User: The target is an antibiotic biosynthesis monooxygenase from Burkholderia.

Its sequence is: MSKQYVVATITADPRHVAAVEDALLAAVPAVRNEDGCEQYELHRHRDASHRFTMIERWRDEHALHVHGEAPAFQTLARALDGKATLQVVLLEKLI

The starting minibinder is: QDVAPITLTIAKQSLRSLRREFVESARAAGVSAREFLREVREFRARNARGSSPAAGSLPSVFWAYTIILNRLAREARERRRRAARQQ

Backbone model:
């Protein structure tokens, strides 16, 4: 089973940046407690204060699938509703 | 035939539009709609957590589609690389 390397970028509507940041910050401890979560680190972009990136590593595809159904992500998705977009890239680690 | 990132716009996106976007991305990567959707169904069946209240929700379907699209696109790319080396 191969590790899943994820980069998730959240772009907030400028009118909702604080609410989006708060929702993302609140999700971090809960997601870090999920089985198979190895890394879940929230970043703000230096060139765009309304844009955030979550850098993630998951033990396998199953752990990532379970995360998508988990209360923490469902709560986050509801909080972002109408306030932000989410773009996800899965990476292959070369070194 | 690279995979373009798919943006989830939670407030304005339906399951139908999400499926359409992912099927279009699959086709661009050389993966048929039939193969993509079959693999998603099989993946979700293997990873079912019983009666999860979030199963079938937009966020959960988005993740299942993302995982499977990325796997199939990588496999298609590898097949093309092998075929090119044999010419």
């Amino acid at each position: 089973m191969s590790k899943q390397y994820v980069v998730a970028t959240i772009t907030a509507d400028p009118r909702h940046v604080a609410a989006v940041e708060d929702a993302l910050l609140a999700a971090v401890p809960a997601v870090r407690n999920e089985d198979g979560c190895e890394q879940y680190e929230l970043h703000r972009h230096r060139d765009a204060s309304h844009r955030f990136t979550m850098i993630e590593r998951w033990r396998d595809e199953h752990a990532l699938h379970v995360h998508g159904e988990a209360p923490a992500f469902q709560t986050l998705a509801r909080a972002l509703d109408g306030k932000a977009t989410l773009q996800v890239v899965l990476l292959e680690k070369l070194i | 035939q690279d995979v373009a990132p798919i943006t989830l716009t939670i407030a304005k996106q339906s399951l139908r539009s999400l499926r359409r976007e992912f099927v279009e991305s699959a086709r661009a990567a050389g993966v048929s709609a039939r193969e993509f959707l079959r693999e998603v169904r099989e993946f979700r069946a293997r990873n079912a957590r019983g009666s999860s209240p979030a199963a079938g929700s937009l966020p959960s379907v988005f993740w299942a589609y993302t995982i499977i699209l990325n796997r199939l696109a990588r496999e298609a790319r590898e097949r093309r690389r092998r075929a090119a080396r044999q010419q």

Where does the binder sit?

Advisor: It covers a helical stretch of the target from E61 to A77, a loop at D81 and G82, and a strand from T85 to L90. All structures and outcomes here are computed predictions, unverified by measurement.

User: Binder A64 has no steady target contact. Does A64D favour binding or disfavour it?

Advisor: It strongly favours predicted binding, and this variant becomes the working design. The aspartate hydrogen-bonds to target H65, which probably explains the gain.

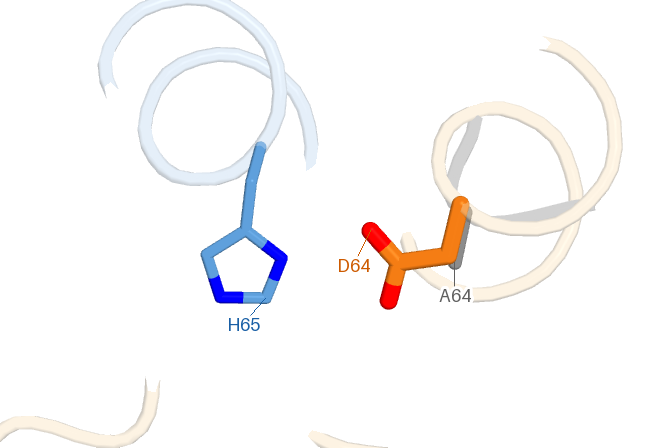
A64D beside target H65, with the old side chain gray, the new one orange and the target residue blue. Only one of the repeated predictions is pictured each time, with dashes for its possible hydrogen bonds; the text counts only contacts that most of the models share.

User: Binder S52 hydrogen-bonds to target E69. Might the S52K variant bind more poorly?

Advisor: Yes, poorer binding is expected. Lysine finds no steady partner, and binder A54 also loses E69. A short hydroxyl seems to suit this loop better than a long, positive side chain.

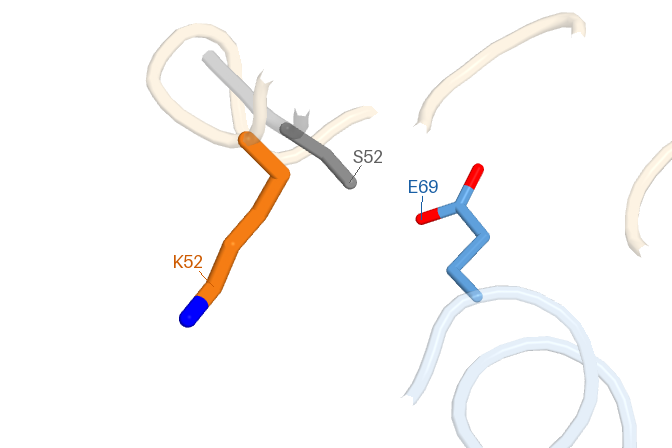
S52K with target E69.

User: Binder D64 bonds to target H65, and T66 rests on target L90. Does D64L/T66M damage the interface?

Advisor: No, predicted binding holds, though ties leave the working design unchanged. Leucine only grazes H65, methionine meets target V88, and binder I67 reaches H65. New packing may offset the lost bond.

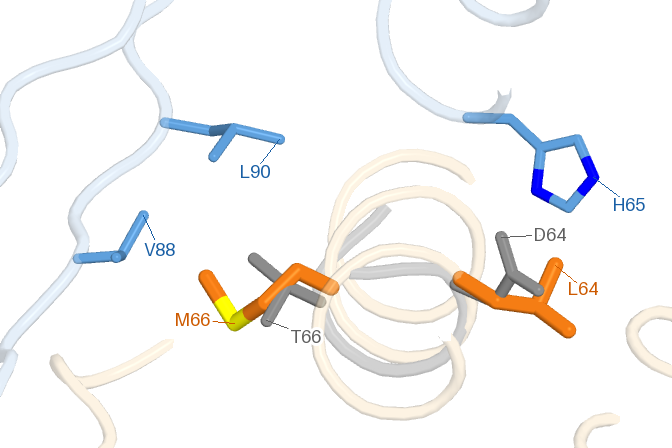
D64L/T66M with target H65, V88 and L90.

User: Binder F43 lies against target E61 and H65, and A54 against target E69 and Q74. Does F43R/A54T favour binding or disfavour it?

Advisor: It heavily disfavours modelled binding. Arginine forms a salt bridge with E61 and threonine bonds to the E69 backbone, but binder N47 loses target H62. Losing the ring may outweigh the polar gains, though neither mutation is isolated.

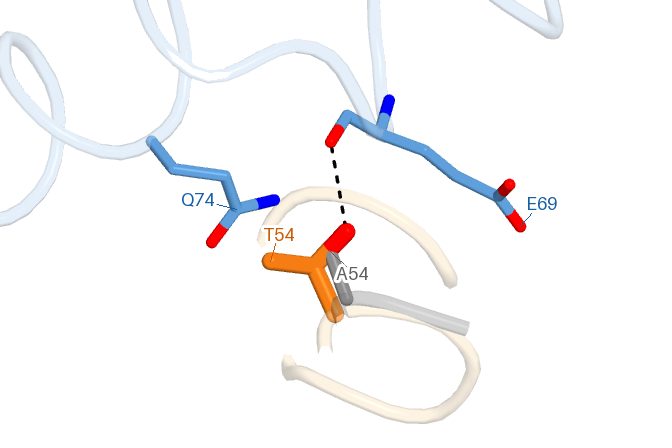
A54T with target E69 and Q74.

User: Binder N47 bonds to target H62 and touches H65, while I67 contacts target E61 and L64. Might N47K/I67H bind more poorly?

Advisor: Yes, far poorer binding is expected. The binder cannot be placed reliably, so contacts offer no explanation.

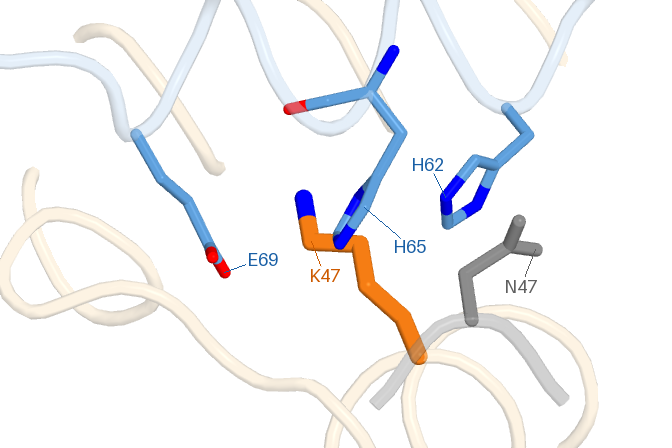
N47K, overlaid on the earlier design's pose, with target H62, H65 and E69.

User: Does I67F/N70V damage the interface? It changes that same isoleucine and binder N70, which touches target L90.

Advisor: Yes, predicted binding suffers greatly. Valine keeps L90, while phenylalanine meets target Q4, E61 and L90 but misses L64. Binder R71 loses its salt bridge to E61, perhaps because the ring is too bulky.

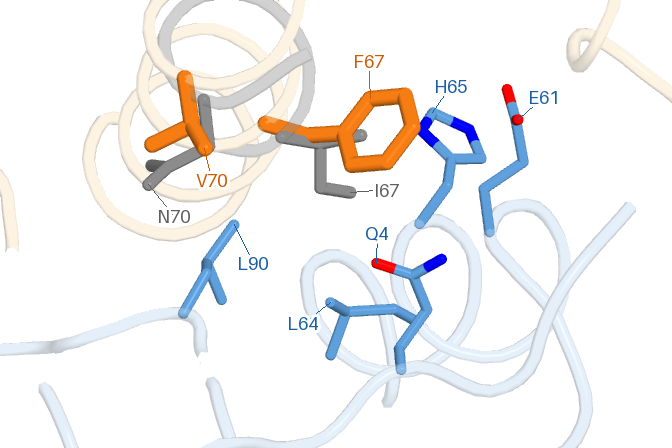
I67F/N70V with target Q4, E61, L64, H65 and L90.

User: Binder F62 and T66 cover target V88 and L90, respectively. Does F62R/T66D favour binding or disfavour it?

Advisor: It strongly disfavours computed binding. Arginine has no stable contact, aspartate only brushes L90, and the binder shifts, losing its L8 backbone bond to target L86. Charges probably suit this hydrophobic strand surface poorly.

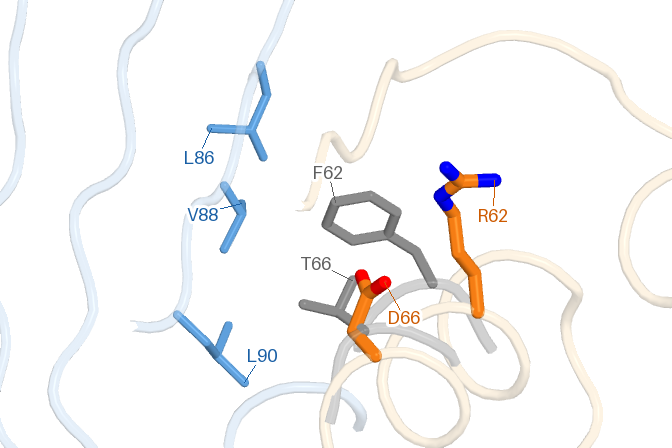
F62R/T66D with target L86, V88 and L90.

User: Binder L8 touches target L86 and pairs with its backbone, while R71 forms a salt bridge with target E61. Might L8F/R71K bind more poorly?

Advisor: No, similar binding is expected. Those interactions all survive, plausibly because phenylalanine offers the same backbone and lysine the same charge.

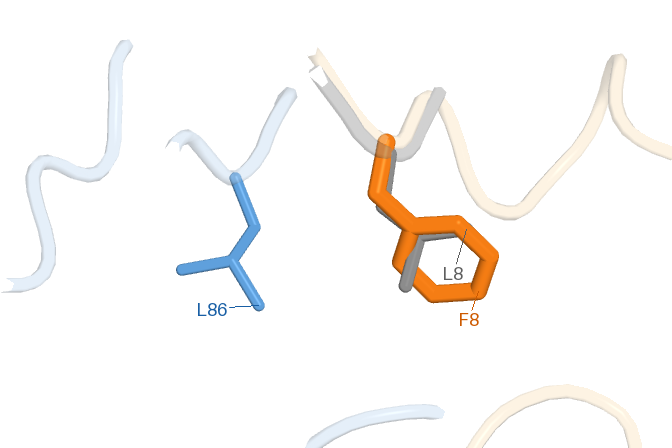
L8F with target L86.

User: Does R71N, which removes the charge facing target E61, damage the interface?

Advisor: No, binding is predicted to hold. Asparagine hydrogen-bonds to E61, so a neutral polar partner seems sufficient.

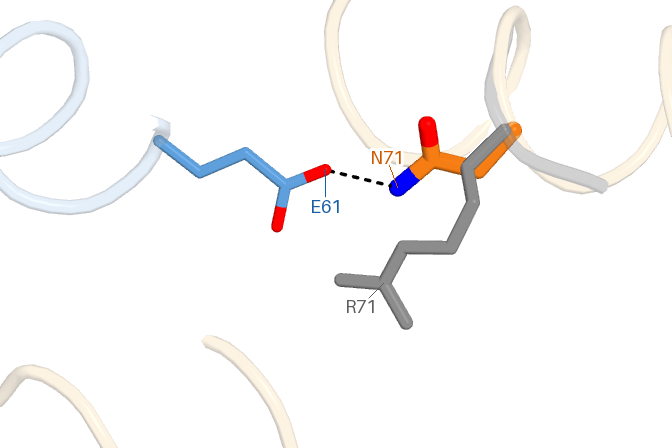
R71N with target E61.

User: Binder S60 touches target E69, and F43 rests on target E61 and H65. Does F43I/S60T favour binding or disfavour it?

Advisor: It disfavours predicted binding. Threonine adds hydrogen bonds to target Q74 and the G68 backbone, but isoleucine keeps only H65, and binder N47 again loses target H62. The missing ring is a plausible cause.

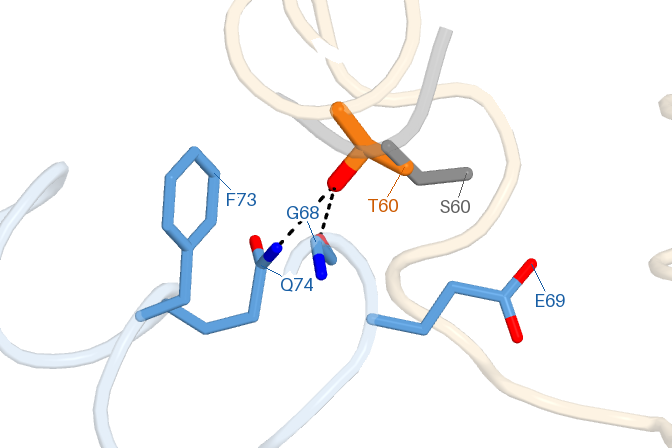
S60T with target G68, E69, F73 and Q74.

User: Binder L8 and D64 bond to target L86 and H65, respectively. Might L8P/D64N bind more poorly?

Advisor: Yes, much poorer binding is expected. Asparagine keeps the H65 bond, but proline lacks a backbone NH, and binder I10 takes over the L86 pairing. That slipped alignment may be responsible, though the lost charge could contribute.

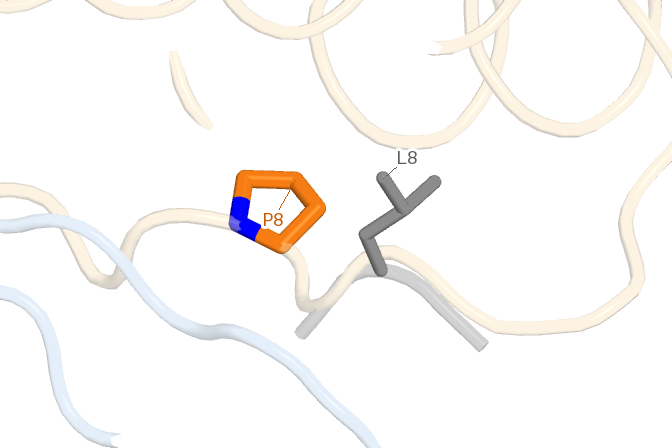
L8P, with the old binder overlaid on the new pose.

User: Binder A11 touches target D81 and makes a backbone hydrogen bond to it. Does A11E damage the interface?

Advisor: No, modelled binding holds. Glutamate keeps the bond and lies against target G82, suggesting that the backbone matters most here.

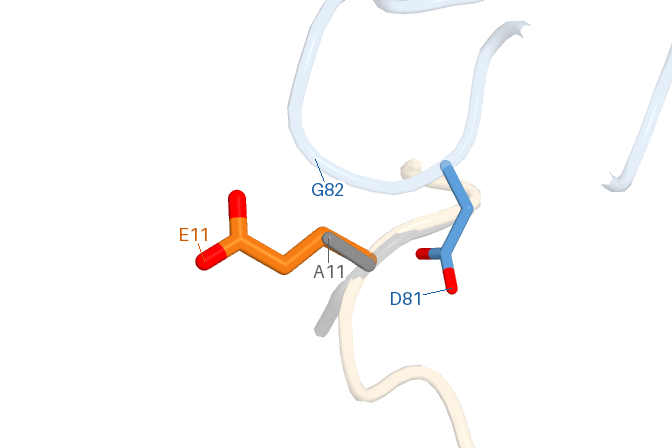
A11E with target D81 and G82.

User: Binder W63 nestles among target V6, L64, H67, G68, F73 and V88, while N70 touches target L90. Does W63K/N70S favour binding or disfavour it?

Advisor: It disfavours computed binding. Serine retains L90, but lysine reaches only G68 and F73. Its charge is probably unwelcome in this largely hydrophobic pocket, although the step changes both positions.

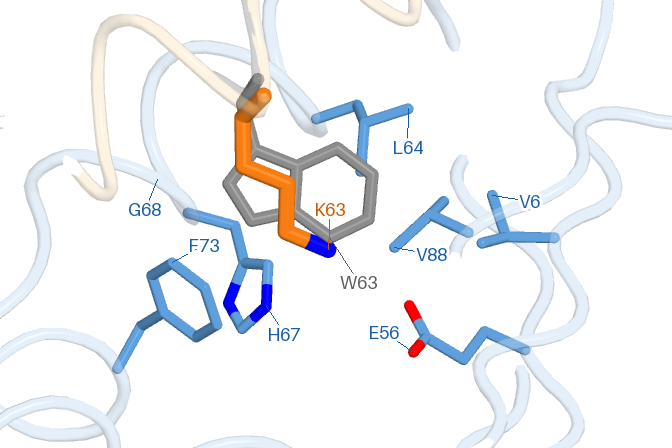
W63K with target residues including L64, G68 and F73.

User: With binder S60 against target E69 and W63 in that pocket, might S60A/W63L bind more poorly?

Advisor: No, similar binding is predicted. Alanine skims target G68, E69 and Q74, and leucine contacts only G68. Tryptophan's broad reach appears dispensable.

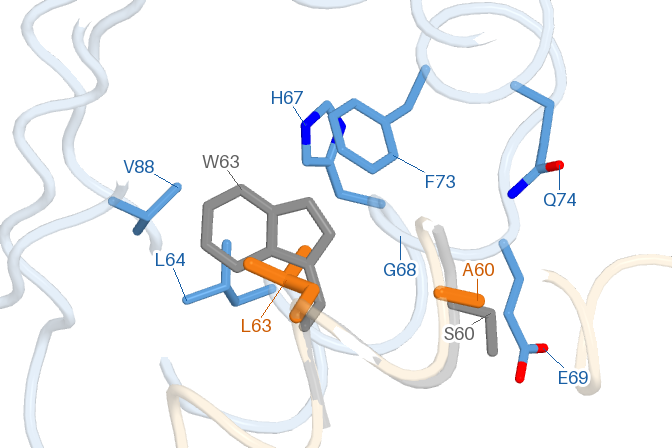
S60A/W63L with target residues including G68, E69 and Q74.

User: Binder A11 meets target D81, and F43 meets target E61 and H65. Does A11E/F43K damage the interface?

Advisor: Yes, predicted binding suffers badly. Lysine keeps only H65, binder N47 loses target H62, and glutamate sits near the like-charged D81. Since A11E alone is tolerated, F43K is the likelier cause.

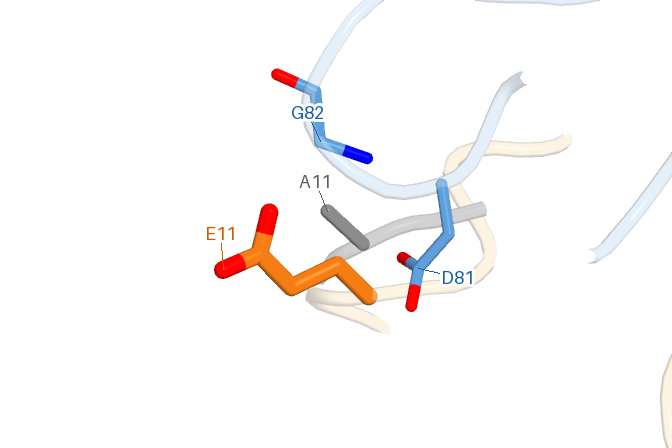
A11E beside target D81 and G82.

User: Binder N47 bonds to target H62 and touches both H62 and H65. Does N47H favour binding or disfavour it?

Advisor: Neither, the prediction suggests. Histidine preserves these contacts, apparently filling the same polar role.

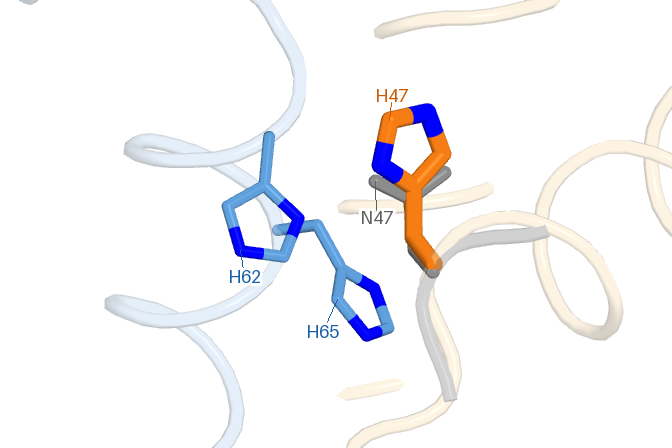
N47H with target H62 and H65.

User: Binder W63 spans the pocket out to target V6 and V88. Might W63F bind more poorly?

Advisor: Yes, weaker binding is expected. Phenylalanine keeps target L64, H67, G68 and F73 but loses V6 and V88. The leucine variant loses more without penalty, so shape may matter more than reach.

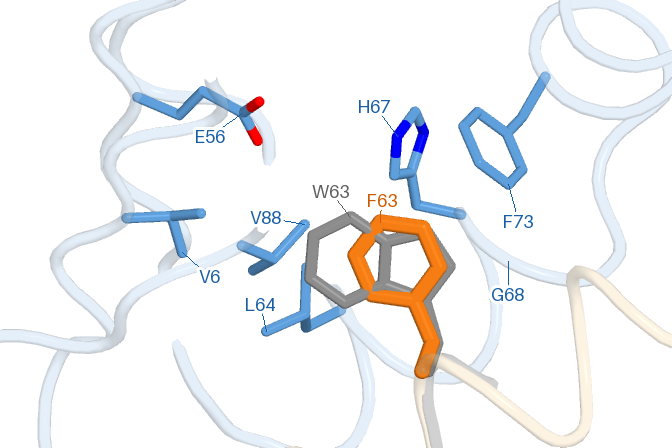
W63F with target residues including V6, F73 and V88.

User: Binder L8 both touches and bonds to target L86. Does L8V damage the interface?

Advisor: No, computed binding holds. The packing goes, as does binder A11's bond to target D81, but the backbone pairing with L86 remains and seems to suffice.

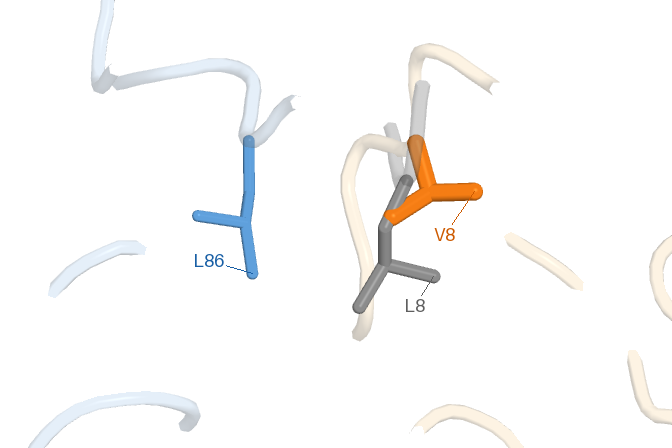
L8V with target L86.

User: Binder T9 rests on target T85, and W63 occupies the pocket around target F73. Does T9D/W63I favour binding or disfavour it?

Advisor: It favours predicted binding, and this variant becomes the working design. Aspartate keeps T85, isoleucine contacts target L64, G68 and F73, and binder F62 gains target L86, as it also does in poorer variants. A branched aliphatic side chain may fit well, but the contacts do not establish which mutation helps.

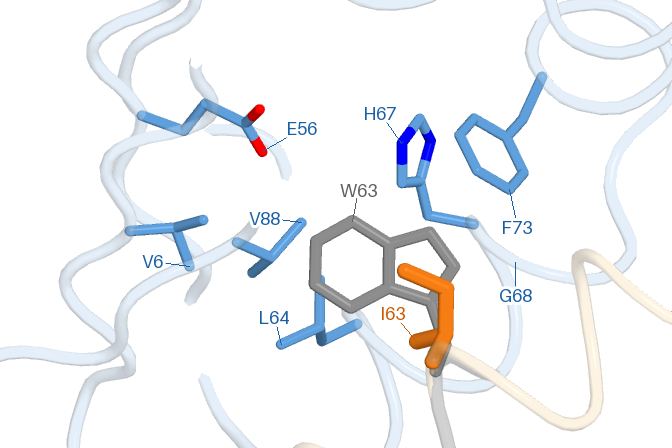
W63I with target residues including L64, G68 and F73.

User: Which design comes out best overall?

Advisor: T9D/W63I/A64D, which is predicted to bind far better than the start: QDVAPITLDIAKQSLRSLRREFVESARAAGVSAREFLREVREFRARNARGSSPAAGSLPSVFIDYTIILNRLAREARERRRRAARQQ

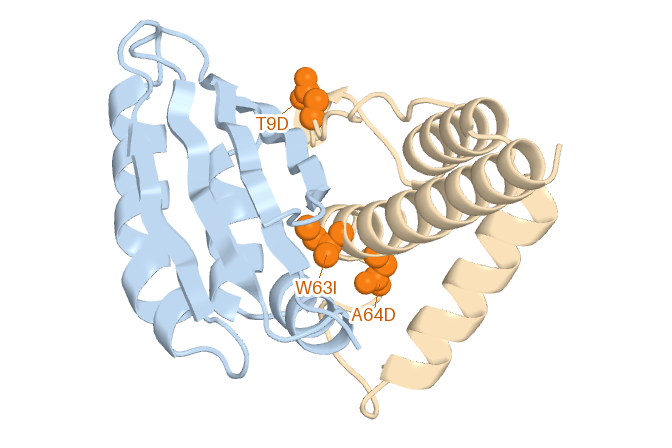
The final complex, with the target pale blue, the binder pale orange and the T9D/W63I/A64D side chains as orange spheres.

User: What does this target want from a binder?

Advisor: Against the target's helices, the predictions favour aspartate at binder position 64, facing target H65, the clearest single gain. They also favour phenylalanine at binder 43, asparagine or histidine at 47, serine at 52, isoleucine at 67, and a polar partner for target E61 at 71. Binder 63 accepts tryptophan or a branched aliphatic residue, with isoleucine doing best alongside binder D9.

Along the target's strand, they favour backbone pairing at binder 8, where several side chains serve, and uncharged packing at 62 and 66.

They argue against lysine at binder 52 and phenylalanine at 63. With less certainty, since the mutations come in pairs, they also argue against proline at 8, replacing F43, rings at 67, and charges at 62, 63 or 66.